Designing a minibinder against a RelE/StbE toxin

A tryptophan in a loop near the target's N-terminus stands out in a site otherwise made of helices, rich in leucine, isoleucine and alanine. The target is a RelE/StbE family addiction module toxin from Pseudomonadota, possibly a single domain of it.

Target sequence: MTPVWTPRALEDIAEVISYLAAENLQAADDLLARSLDLVEGTLVSQPNVGRPGRVEGTREAVVSPSYILVYRVTAHQIEILAFRHTSRLWPDQF

Starting binder, 87 residues: MSEEEKKIVKEMEEELEKGEGEGREELKKEIKKFLKDILSSGESRNKKVKNTEEFIRVLFDRYPSYAKLILKIDMLFIRLVEEMEKQ

Predicted starting complex, target first:
């Protein structure tokens, strides 16, 4: 299984990192490290570890209490669809 | 440059030298050019941050297979800009 980031997901995580870094550089660095470990490690070895997502056909994995990663498992790939704050409104589809 | 800025630049250069792959030399050249531009910039902190966000977005579009490296580089540029603001 190979992880593939969508442009939305990359923009999401980059925006969050910039936001956190303005107040706490270590918190931003820690979030990035957790996210990469989740995507490159946990999801590769256990693609179905996340809960069924709010959007049909997606799954959700917790990165931290405040952030989740939205993804989809296909035959050959793990598609990282979004990186979102837990309180944010969800779209109807990705 | 302050000592902390030098450490961040060295860390960035170390990340760029790790690994191999198609298109990586072109990616490294673009990042090093932007690094030079940021280090010599007299623009405000907010402008540097906006320019960094725009640059990183271009890299994501052009080098999607390097997402992990680009995210690490993004974090290092953010650290560099914040450190430059302290000076």

All structures and binding outcomes here come from computation, not measurement. Each design makes substitutions in the baseline, the best binder so far, and is compared with it. Substituted residues belong to the binder, and the residues they touch belong to the target.

1. Problem: In the binder's fourth helix, A67 rests on target W5 and L10, and K72 on L36. What do A67E and K72I do? Solution: Predicted binding is essentially unchanged, and the starting design remains the baseline. Both new side chains keep the old partners, suggesting that these contacts depend more on carbon atoms than on charge.

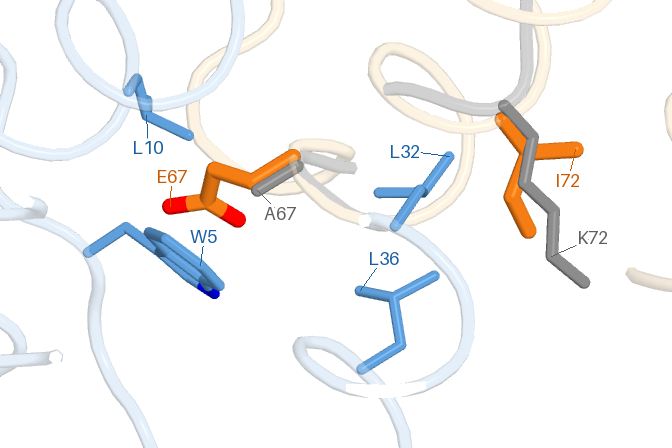
A67E and K72I beside target W5, L10, L32 and L36, with old side chains gray, new ones orange and target residues blue. The close-ups each come from a single predicted structure, whose polar contacts are dashed; a bond that most other predictions lack is treated as absent in the text.

2. Problem: R79, in the same helix, lies against target L25. How does R79P fare? Solution: It ranks worse and is dropped. Proline touches A21 and L25, and polar contacts form elsewhere, but binder A67 and L71 both leave target W5, and L71 also leaves L10. Proline lacks a backbone NH and probably distorts the helix.

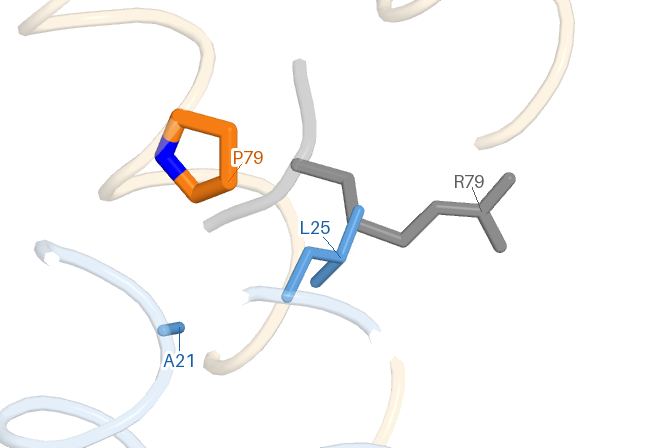
R79P with target A21 and L25.

3. Problem: K72 touches target L36, while R79 and E82 touch L25. What follows from K72V, R79V and E82I? Solution: The result is a poorer predicted binder. V72 loses L36 and only grazes L32, V79 keeps L25, and I82 moves to A21. Beta-branched residues have less reach and suit helices less well, which may contribute.

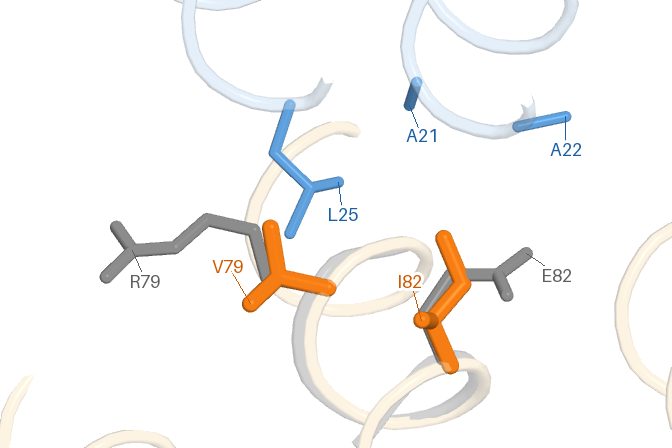
E82I and R79V near target A21, A22 and L25.

4. Problem: E53, in the third helix, brushes target S18, and A67 meets W5 and L10. What about E53A with A67E? Solution: The design ranks about level, so the baseline stays. A53 has no lasting contact, and E67 again keeps both partners. The faint touch on S18 seems dispensable here.

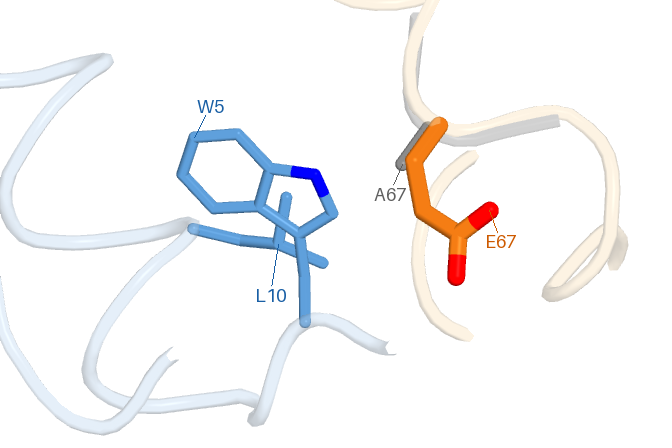
A67E against target W5 and L10.

5. Problem: E53 grazes target S18, and K68 leans on L36. What is the effect of E53Q and K68R? Solution: Predicted binding hardly changes, and neither is kept. Q53 hydrogen-bonds to S18, while R68 retains L36 and forms a salt bridge with E40. Such polar pairs may only repay the cost of displacing water.

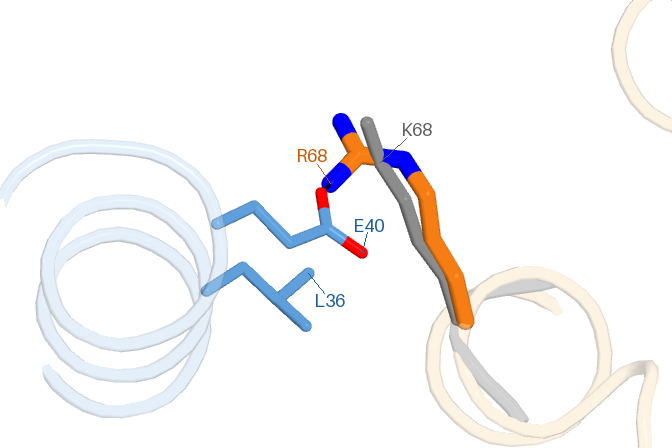
K68R with target L36 and E40.

6. Problem: K29, K32 and D37, in the second helix, make no steady contact with the target. Do K29E, K32L and D37E matter? Solution: Together they are predicted to strengthen binding, and this becomes the baseline. The new residues also stay clear of the target, so contacts do not explain the gain. An effect on the binder's own fold or charge is possible.

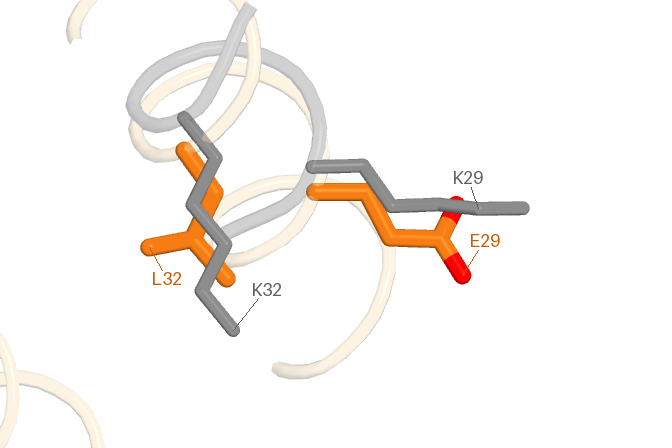
K29E and K32L, with no target residue near enough to draw.

7. Problem: R45, in the third helix, just reaches target A22. What does R45F bring? Solution: Predicted binding is reduced, so arginine stays. The phenylalanine finds no stable partner, and binder E53 loses the hydrogen bond it makes to target S18 in this baseline. The ring probably adds exposed hydrophobic surface without useful packing.

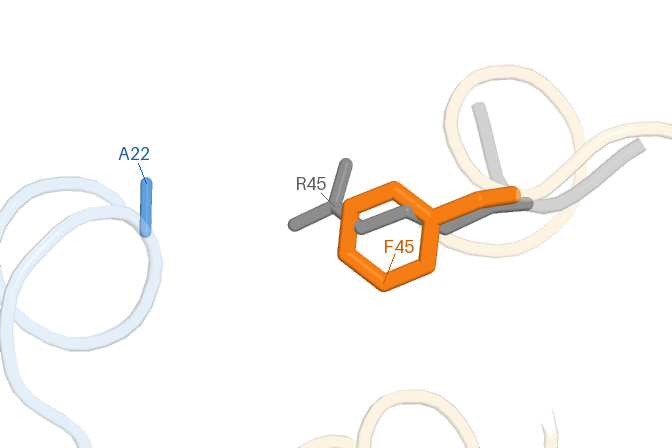
R45F near target A22.

8. Problem: F60, in the third helix, covers target L10 and A14, and A67 meets W5 and L10. How do F60W and A67L perform? Solution: They rank far worse. Both keep their partners and W60 adds E11, but the binder shifts, and its L71 comes off target W5. The combined bulk may push the helices out of position.

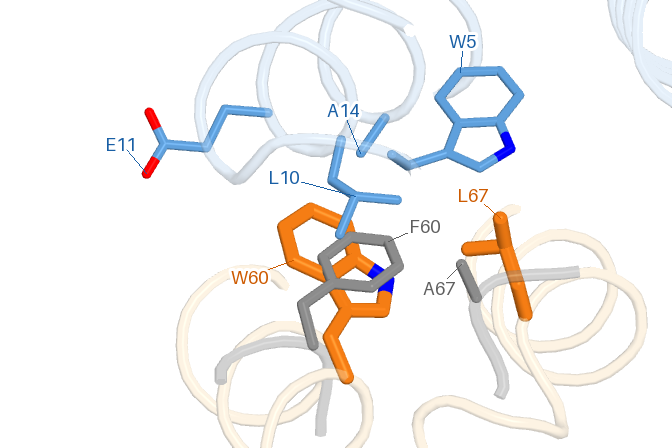
F60W and A67L among target W5, L10, E11 and A14.

9. Problem: F60 and A67 flank target L10, while I78 skims I17, S18, A21 and L25. What happens with F60T, A67F and I78L? Solution: Predicted binding is greatly reduced. T60 holds L10 but not A14, F67 keeps W5 and L10, and L78 settles on A21. Binder L71 and K72 lose target W5 and L36, respectively. Moving the ring from 60 to 67 may spoil the fit, though no substitution is isolated.

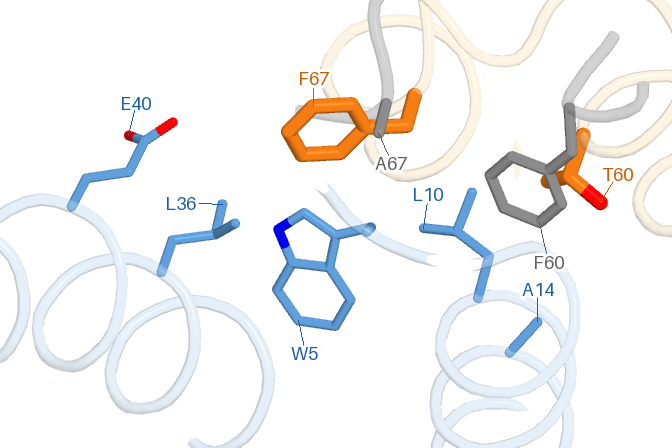
A67F and F60T with target W5, L10, A14, L36 and E40.

10. Problem: L71 sits among target W5, L10, I13 and L32. What does L71F do there? Solution: It is a much poorer predicted binder. The model cannot place it on the target with confidence, so no new contacts can be described. This hydrophobic pocket seems to need leucine's shape, for which a broad, rigid ring is a poor substitute.

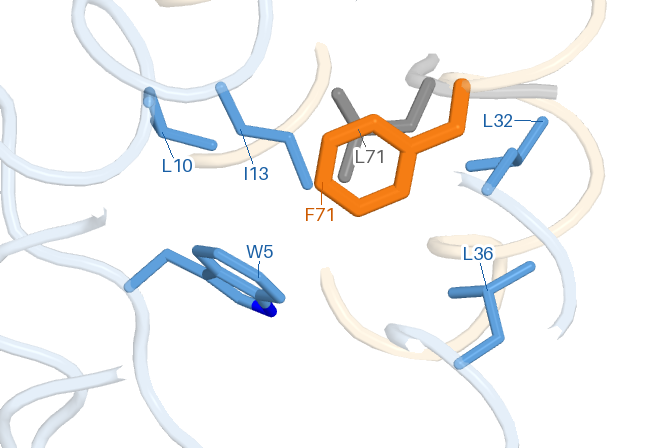
L71F with target W5, L10, I13, L32 and L36.

11. Problem: E82, late in the fourth helix, rests on target L25. What comes of E82R? Solution: The charge reversal is predicted to destabilize the complex and is discarded. R82 keeps L25 and adds a hydrogen bond to the backbone of A21, so contacts do not account for the loss.

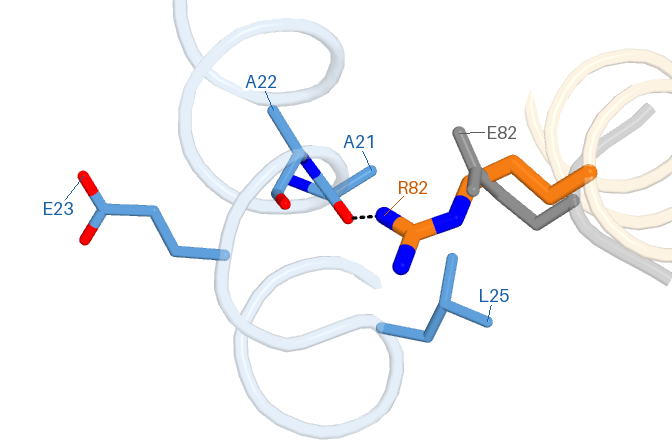
E82R beside target A21, A22, E23 and L25.

12. Problem: D74, in the fourth helix, makes only glancing contact with target A14. How does D74Q compare? Solution: Predicted binding is improved, and Q74 joins the baseline. It packs against A14 and I17 and hydrogen-bonds to the A14 backbone and to S18, which binder E53 releases. Binder I78 also settles on target A21. A longer, uncharged side chain probably suits this largely nonpolar surface better than aspartate.

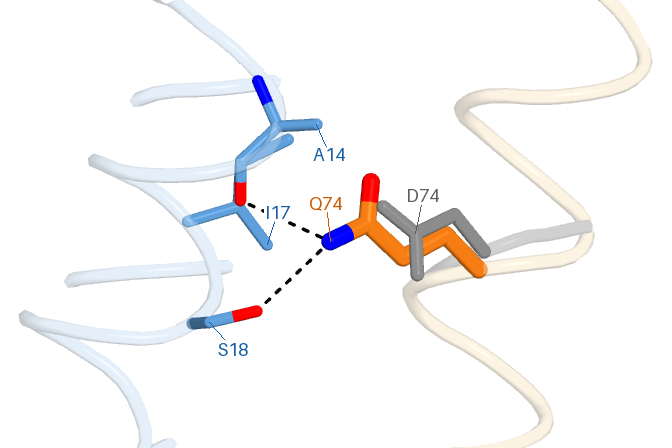
D74Q with target A14, I17 and S18.

13. Problem: E29, L69 and M84 have no regular target partners. What do E29K, L69E and M84Q change? Solution: The ranking is about the same, and the baseline holds. None reaches the target, although binder R45, V49 and E53 gain contacts with target A21, S18 and A14, respectively. Lysine's return at 29 hints that E29 is not essential to the gain in design 6.

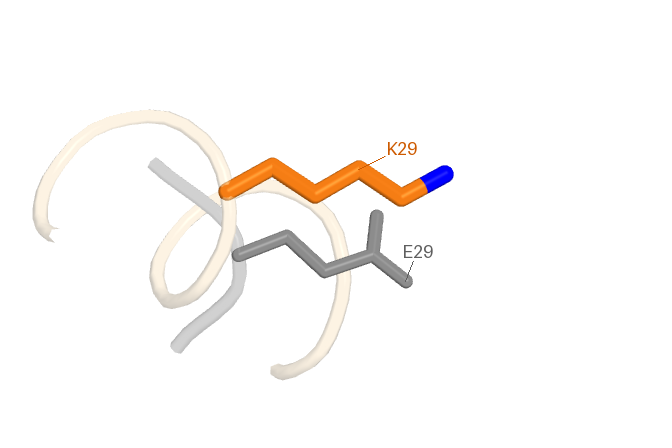
E29K, with no target residue within drawing range.

14. Problem: L71 now touches target W5, I13 and L32, and I78 touches A21. What is the result of L71K with I78V? Solution: This design ranks far worse, with no reliable binding arrangement. Burying lysine's charge in a hydrophobic pocket is the likely cause, though the valine may share responsibility.

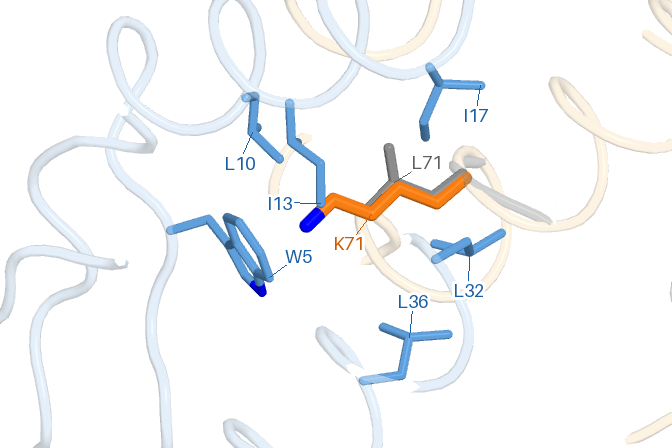
L71K laid onto the baseline's pose, with target W5, L10, I13, I17, L32 and L36.

15. Problem: F60 covers target L10 and A14, L71 meets W5, I13 and L32, and E82 meets L25. How do F60L, L71M and E82M fare? Solution: They are predicted to weaken binding greatly. Both methionines keep the old partners, but L60 loses A14, and binder A67 leaves target W5. Staying hydrophobic is apparently not enough when shapes change.

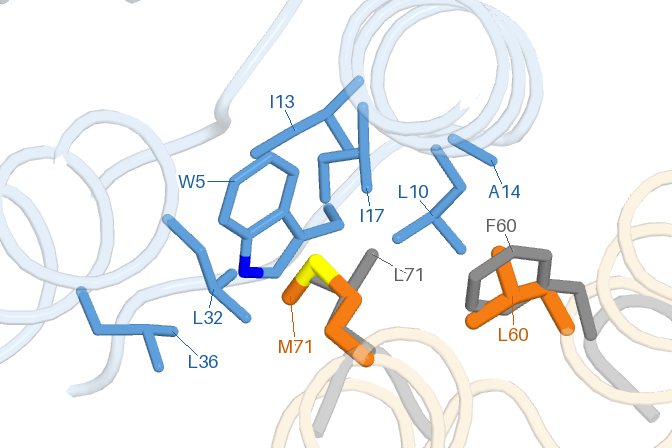
L71M and F60L amid target W5, L10, I13, A14, I17, L32 and L36.

16. Problem: A67 touches target W5 and L10, and M75 spans A28, D29 and L32. What about A67K and M75L? Solution: Predicted binding falls sharply. K67 keeps its partners, while L75 retains D29 but trades A28 and L32 for I17. Binder F60 also loses target A14. Branched leucine may lack methionine's reach, but the lysine could be responsible too.

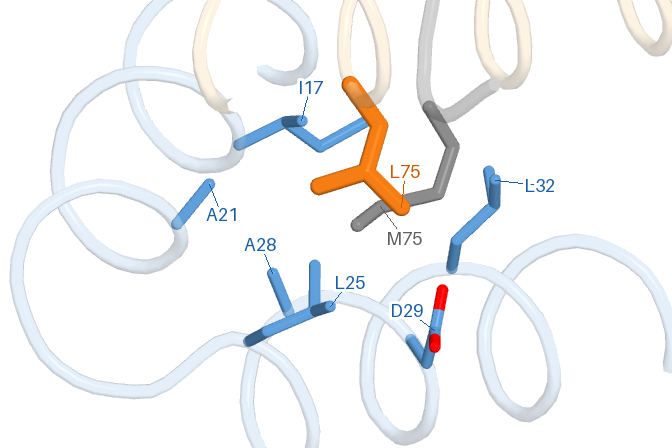
M75L with target I17, A21, L25, A28, D29 and L32.

17. Problem: L69 is clear of the target, Q74 engages A14, I17 and S18, and I78 rests on A21. What do L69M, Q74L and I78L do? Solution: Predicted binding is about unchanged, and the baseline stays. M69 touches nothing on the target, L74 keeps only packing on A14, and L78 spreads over I17, S18 and A21. That packing, with binder E53 bonding to target S18 again, may offset glutamine's lost hydrogen bonds.

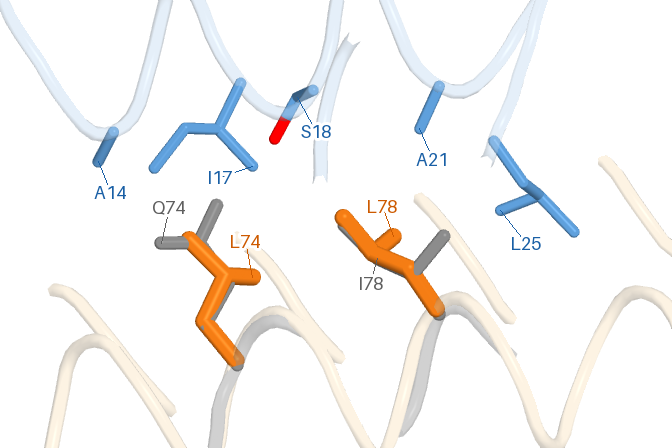
I78L and Q74L along target A14, I17, S18, A21 and L25.

18. Problem: K68 lies against target L36 and E40, and I78 against A21. How do K68S and I78H compare? Solution: The pair makes a better predicted binder, and both are kept. S68 hydrogen-bonds to E40, and H78 packs on S18 and A21. Binder E53 takes over the hydrogen bond to target S18 from Q74. Compact polar side chains may suit these partly polar margins, but neither substitution can be credited alone.

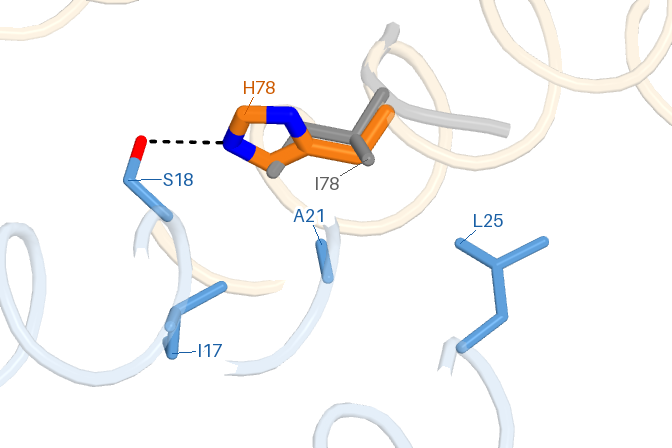
I78H with target I17, S18, A21 and L25.

Design 18 is the best overall. It carries K29E, K32L, D37E, K68S, D74Q and I78H, ranks far better than the start, and has a confidently predicted interface.

Final binder: MSEEEKKIVKEMEEELEKGEGEGREELKEEILKFLKEILSSGESRNKKVKNTEEFIRVLFDRYPSYASLILKIQMLFHRLVEEMEKQ

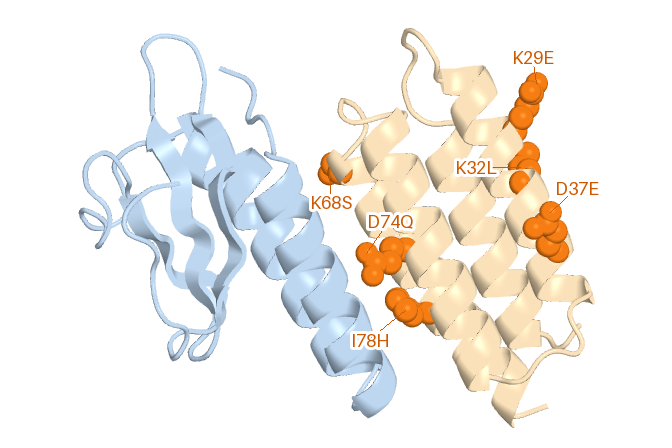
The final complex, with the target pale blue, the binder pale orange and side chains that differ from the start as orange spheres.

The predictions favor a closely fitted hydrophobic center: binder L71 against target W5, I13 and L32, F60 over L10 and A14, and M75 along A28, D29 and L32. The evidence is clearest for L71, since F60 and M75 change only alongside other residues. Beside target W5 and L10, binder position 67 accepts alanine or glutamate, while leucine, phenylalanine and lysine appear there only in much poorer designs.

Around this center, the predictions favor an uncharged side chain such as glutamine at binder 74, facing target A14 and I17, and the pairing of S68 at target E40 with H78 at target S18 and A21. Binder E53, K72 and E82 complete the interface at target S18, L36 and L25, respectively. The predictions argue against a ring or a charge at binder 71, proline at 79, phenylalanine at 45 and arginine at 82, and against assuming that an extra hydrogen bond or salt bridge makes a better design.